The target is an NADH dehydrogenase from Verrucomicrobiota, possibly just one domain: MQPLSNQTLEAIGKLVMQYPQPKSAIVPILHVLQKELWSINLDVLSFVSDMLSLPLLEVESVASFYPDFSRTQVARYDIRVCRSIACGMQESNRVAEILLHKLGCPAFGLPSADNNYSVDFCECLACCDQGPNVKINHAVFHKITPEKANAFVEYIKNEFLYNEPSS

The starting binder is a 113-residue nanobody: DVQLQASGGGSVQAGGSLRLSCVASQNLSNFLVLGWYRQVPGSQRERVALINIRANKYAGSVEGRFTISRDNAKNSIYLQMNNLKPEDSAVYYCRASNPYSYWGQGTQVTVSS

Modelled complex:
């Protein structure tokens, strides 16, 4: 497993100093870690426990209250469709099903055969007036209606394949 | 890859001192948690000392006798152990975490009465 980037280390350092009560820093720190890590497992929770000098059980308890922290990234492009009630849940469900089928994923939360794509749902992205919303890794896309979903699939395949990071 | 090399263990009489060293293969600034642990055969590994962003922390049994420190220029973590007791005999392991733990290979400390 790779060490965290310097940007993430700096962000965590600032959060630790910003919250006089260490318990209050747990959730913000876990969000920062989740942007870089594929999962928040026991090793990550233990790290937070040590960094804040809090009992591991306390950190685990706070993390378990938020289901999103149990999410594991299983594909190169983690596609999440917002399904809050305010975003028109039925329309979002149709979008998610189109993406799932057209990207070759066997079920929600399972990756395509080439491990490039996974499709699942997420909580409200605080952009309900611009819904349906779709998040791909860290990028949010607005107004992805069922009518636009086929074109959006082609965008995903062409842009992300074309723009694959060099290694 | 991160590698940690622990050294400085040995045999000493009760009341004596030892200084453990742990050299990291990467810059120590890459790790937000550094520590020393110890283990006696048949027991769980226990935390002895820890450095985090805010402070150094110690197990109650070693507070006042052990001092953890770091030297970023040498990529090294130290444990100064003073007034050693037979109960301190164990294999000592250094740890660096970001967020996953990397462990040293261990160094034996033996304190005789």

The site spans the target's N-terminal tail (Met1 to Leu4), the helix carrying Leu9, Ile12 and Val16, and another carrying Val44, Phe47, Asp50 and Met51. Numbering runs sequentially along each chain, not by an antibody scheme. All structures and binding outcomes here are computed, and none has been measured.

Each step alters the current lead, initially the starting nanobody. Swapped residues belong to the binder, and their contact partners to the target.

Problem: Is tryptophan in place of CDR3's Asn98 better, worse or a tie?

Solution: Far worse, by prediction. Asn98 rests against target Pro3 and Leu4 and hydrogen-bonds to Leu4's backbone. The variant cannot be placed reliably, perhaps because the bulky ring does not fit beside the tail.

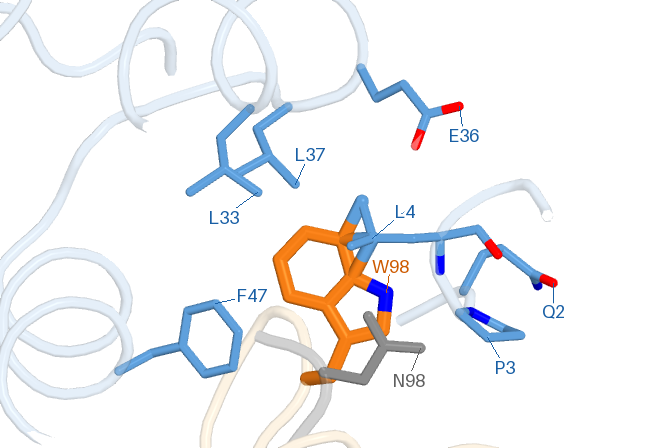
Tryptophan in place of Asn98 near target Pro3 and Leu4, with the old side chain gray, the new one orange and target residues blue. Only one of the repeated predictions is pictured each time, with dashes for its possible hydrogen bonds; the discussion ignores those that don't recur across predictions.

Problem: If the lead acquires methionine in place of CDR3's Pro99, which way does binding move?

Solution: It is predicted to stay flat. Proline touches target Leu4, Leu37 and Phe47. Methionine trades Leu37 for Met1, Leu33 and Val44, but the binder's Tyr100 loses Met1 and Asp43, which may cancel any gain.

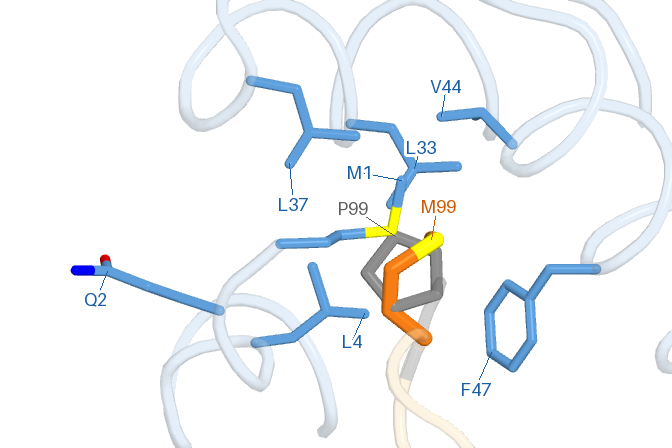
Methionine in place of Pro99, with target Met1, Leu4, Val44 and Phe47.

Problem: How does binding shift, if at all, with threonine in place of Pro99?

Solution: Downward, in the prediction. No dependable binding arrangement emerges. A short, polar side chain is plausibly a poor match for the greasy patch that proline occupies.

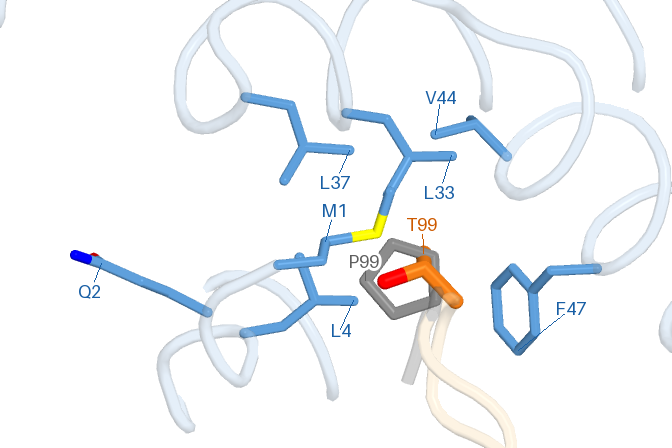
Threonine in place of Pro99, with target Leu4, Leu37 and Phe47.

Problem: Does tyrosine in place of CDR2's Leu50 improve binding?

Solution: No, predicted binding is on a par. Contact with the target's Asp50 gives way to a hydrogen bond with its Ser53, apparently an even exchange.

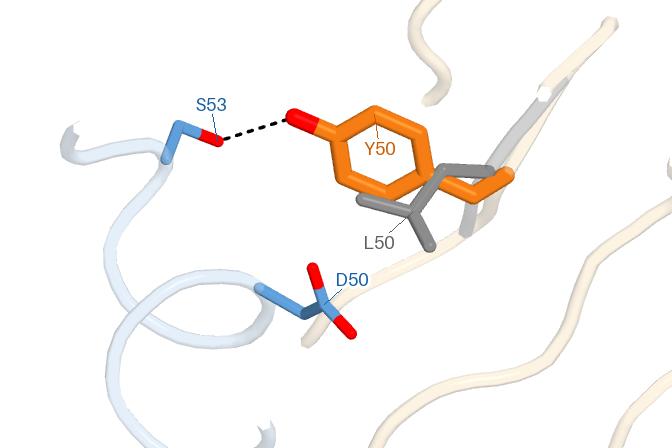
Tyrosine in place of Leu50, with target Asp50 and Ser53.

Problem: Would glutamine in place of CDR1's Asn30 bind better or worse?

Solution: Neither, as modelled. Asparagine only grazes target Asn6 and Leu9. The longer glutamine reaches Pro3, but this peripheral contact seems to count for little.

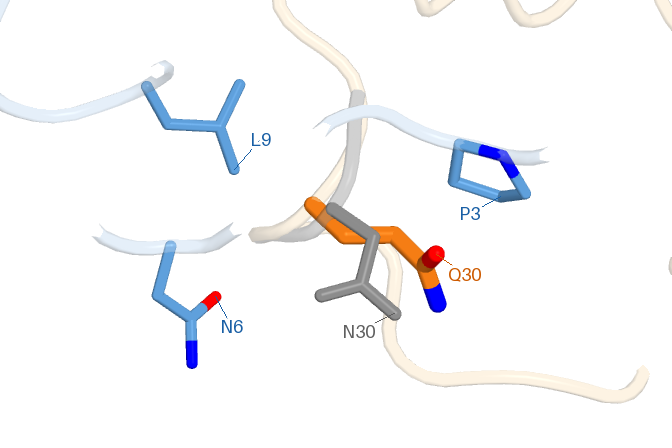
Glutamine in place of Asn30, with target Pro3, Asn6 and Leu9.

Problem: How does isoleucine in place of CDR1's Leu32, together with phenylalanine in place of CDR3's Tyr100, change affinity?

Solution: Predicted affinity falls sharply. In the lead, Leu32 nestles among target Leu9, Ile12, Phe47 and Met51, while Tyr100 meets Met1, Asp43 and Val44. The variant yields no trustworthy complex, so contacts cannot explain the drop, and neither swap can be singled out.

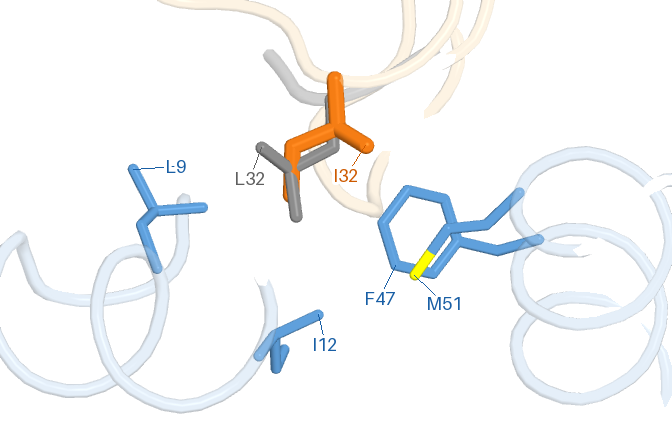
Isoleucine in place of Leu32, with target Leu9, Ile12, Phe47 and Met51.

Problem: Better, worse or a tie for valine in place of Tyr100?

Solution: Better, by prediction, and this becomes the current lead. Valine gives up target Asp43 and Val44 to lie along Met1, Gln2 and Pro3. Nearby, the binder's Ser97 gains Phe47, and its Pro99 trades Leu37 for Met1. The smaller side chain may let CDR3 settle more comfortably against the tail.

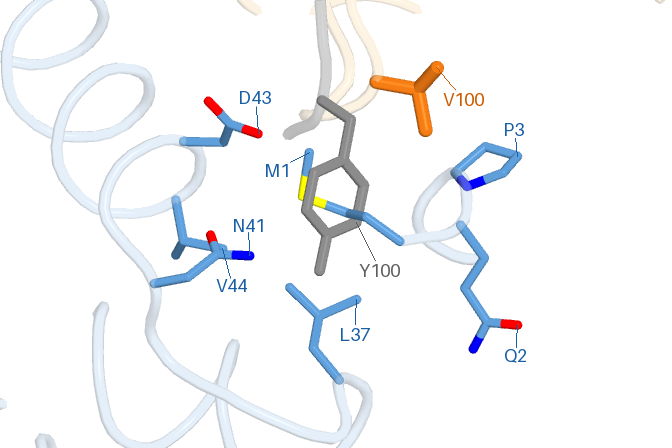
Valine in place of Tyr100, with target Met1, Gln2, Pro3, Asp43 and Val44.

Problem: Where does binding go if this lead takes leucine in place of Pro99?

Solution: Upward in the model, so Leu99 joins Val100 in the lead. Leucine keeps target Met1, Leu4 and Phe47 and adds Leu37 and Val44, while the binder's Asn98 picks up Leu9. Its branched, nonpolar shape appears to fill this patch well. Methionine only tied, but it was tried beside Tyr100, so the comparison is imperfect.

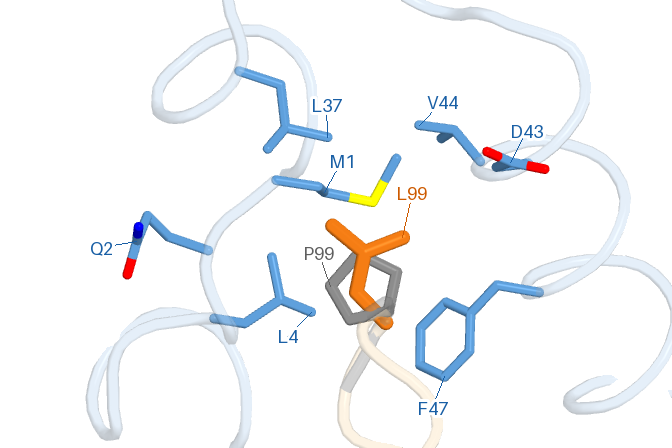
Leucine in place of Pro99, with target Met1, Leu4, Leu37, Val44 and Phe47.

Problem: What shift comes from leucine in place of Ile53 plus isoleucine in place of Arg54, both in CDR2?

Solution: Predicted binding rises, and both swaps carry forward. Position 53 keeps target Val16 but loses Met17. Position 54 surrenders hydrogen bonds to the backbone of Val16, Tyr19 and Pro20, keeps touching Val16 and Pro22, and adds Leu52. Nonpolar packing may suit this surface better than a flexible charge, though the credit belongs to the pair.

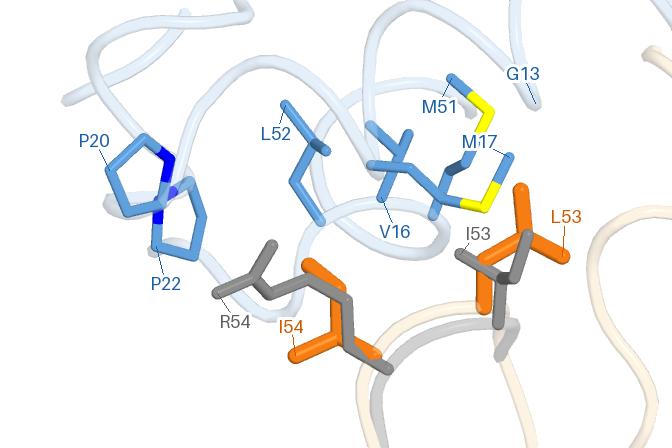
Leucine in place of Ile53 and isoleucine in place of Arg54, with target Val16, Met17, Pro22 and Leu52.

Problem: Is binding improved by histidine in place of Leu32?

Solution: No, it is predicted to hold level. Histidine keeps target Leu9, Ile12 and Met51 and loses Phe47. A new hydrogen bond to Leu9's backbone may compensate.

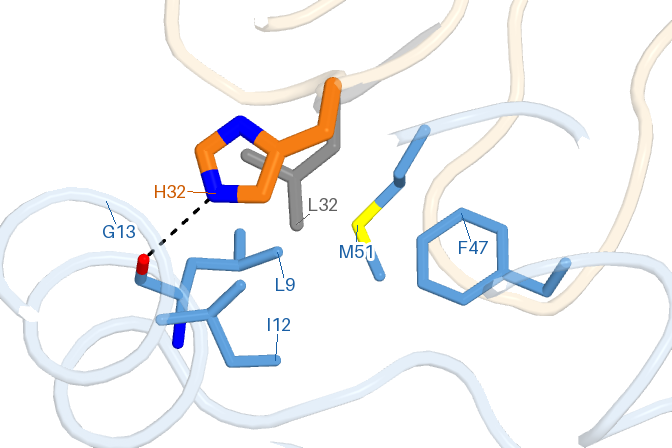
Histidine in place of Leu32, with target Leu9, Ile12, Phe47 and Met51.

Problem: Does isoleucine in place of Leu32, on its own, bind better or worse?

Solution: About the same, as computed. It touches the same target residues as leucine. That casts suspicion on Phe100, or the combination, in the earlier double swap, although the lead has changed since then.

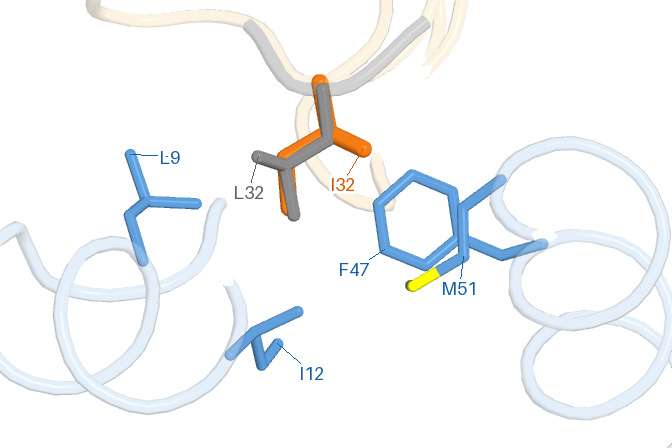
Isoleucine in place of Leu32, among target Leu9, Ile12, Phe47 and Met51.

Problem: What does arginine in place of CDR3's Ser97 do to affinity?

Solution: Predicted affinity is essentially unchanged. Arginine keeps target Phe47, adds hydrogen bonds to Ser46 and Asp43's backbone, and forms a salt bridge with Asp50. The binder's Arg47 and Arg95 already pair with that aspartate, so another charge may be redundant.

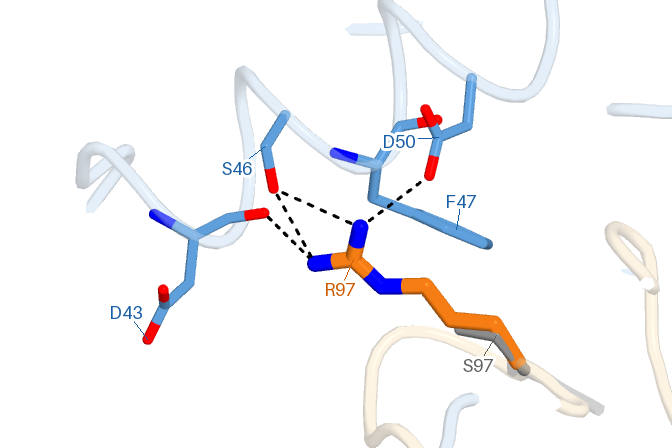
Arginine in place of Ser97, with target Asp43, Ser46, Phe47 and Asp50.

Problem: How does arginine in place of Asn30 rate: better, worse or a tie?

Solution: A predicted tie. A glancing contact becomes a hydrogen bond to target Asn6. As with glutamine, an extra interaction at the rim brings no clear gain, perhaps because water competes for it.

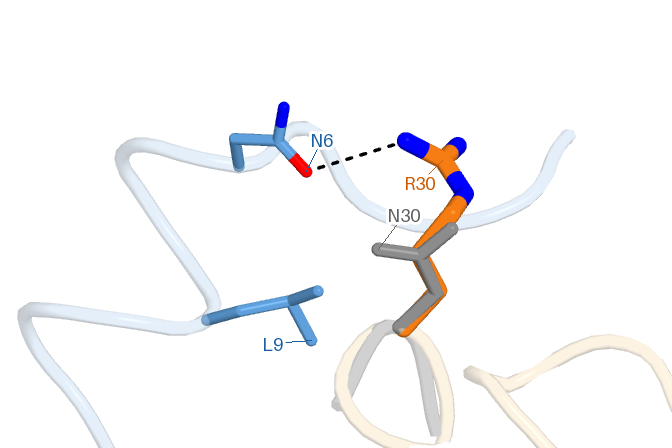
Arginine in place of Asn30, with target Asn6 and Leu9.

Problem: Which direction does binding take with tryptophan in place of CDR3's Arg95?

Solution: It stays flat in the prediction. The salt bridge to target Asp50 disappears, and tryptophan merely brushes that residue. The binder's framework Arg47 still pairs with it, which may be enough.

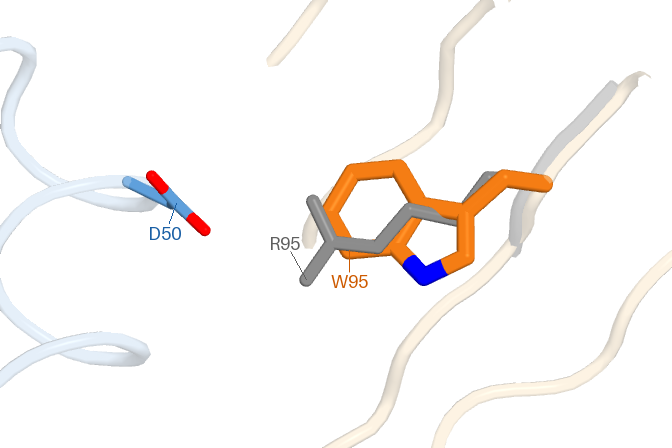
Tryptophan in place of Arg95, with target Asp50.

Problem: Does binding shift with glycine in place of Leu99?

Solution: Yes, predicted binding drops steeply. Glycine loses target Leu37 and Val44 and only skims Met1, Leu4 and Phe47. The binder's Asn98 also loses its packing against Pro3 and Leu4. Removing the side chain probably empties the patch and loosens the loop.

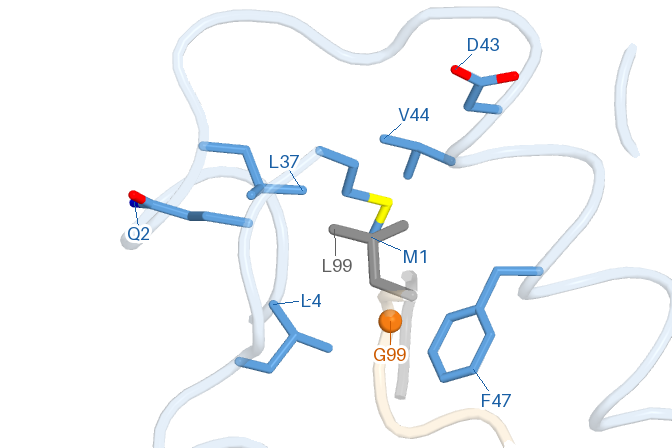
Glycine in place of Leu99, with target Met1, Leu4, Leu37, Val44 and Phe47.

Problem: Does leucine in place of Ile54 improve on the lead?

Solution: No, the two are modelled as comparable. Both touch target Val16, Pro22 and Leu52, suggesting that the exact branching matters little here.

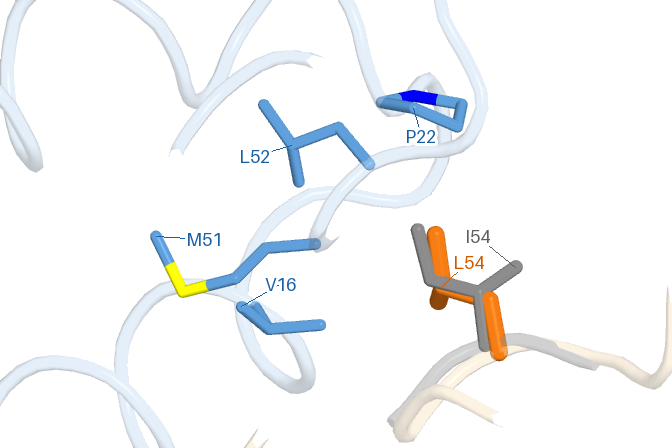
Leucine in place of Ile54, with target Val16, Pro22 and Leu52.

Problem: Would lysine in place of Leu32, with isoleucine in place of Leu50, bind better or worse?

Solution: Worse, by prediction. Lysine keeps target Leu9, Phe47 and Met51 but loses Ile12, while isoleucine makes only faint contact with the target's Asp50 and Ser53. A charge among nonpolar residues is a plausible cost, but neither swap is tested alone.

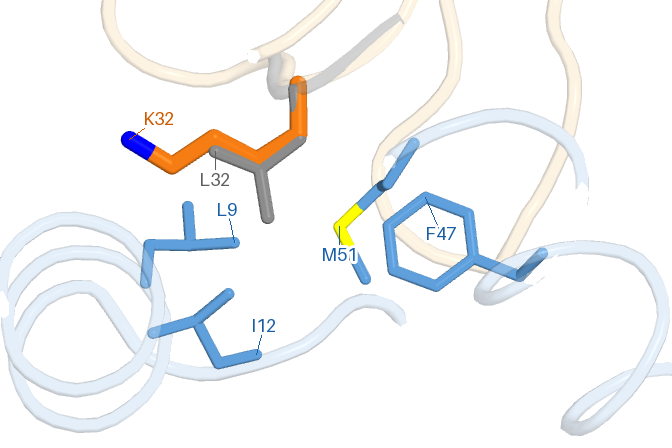
Lysine in place of Leu32, with target Leu9, Ile12, Phe47 and Met51.

The best design overall carries Leu53, Ile54, Leu99 and Val100. It is predicted to bind far better than the start, with moderate confidence in its modelled interface: DVQLQASGGGSVQAGGSLRLSCVASQNLSNFLVLGWYRQVPGSQRERVALINLIANKYAGSVEGRFTISRDNAKNSIYLQMNNLKPEDSAVYYCRASNLVSYWGQGTQVTVSS

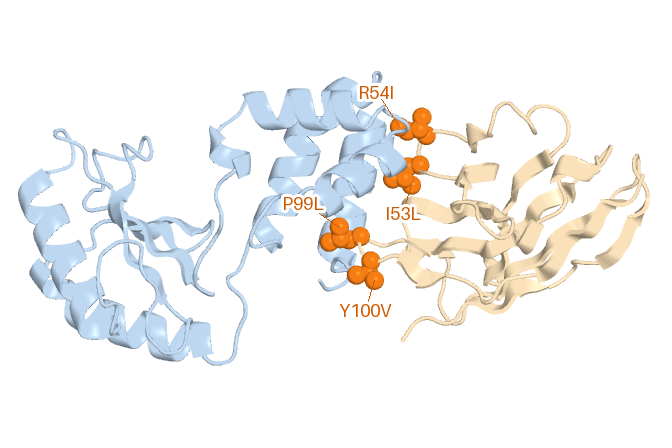
The final complex, with the target pale blue, the binder pale orange and side chains that differ from the start as orange spheres.

What does this target want? The predictions favor well-fitted nonpolar side chains. In CDR3, that means leucine at 99 against target Leu4, Leu37, Val44 and Phe47, and valine at 100 along the tail, with Asn98 retained to bond to the tail's backbone. In CDR2, they favor Leu53 paired with isoleucine or leucine at 54, around target Val16. Binder position 32, facing Leu9, Ile12 and Met51, accepts leucine, isoleucine or histidine.

The predictions argue against glycine or threonine at 99 and tryptophan at 98, and against the pairings of Ile32 with Phe100 and Lys32 with Ile50. Extra hydrogen bonds or salt bridges from binder positions 30, 50 and 97 bring no clear predicted benefit.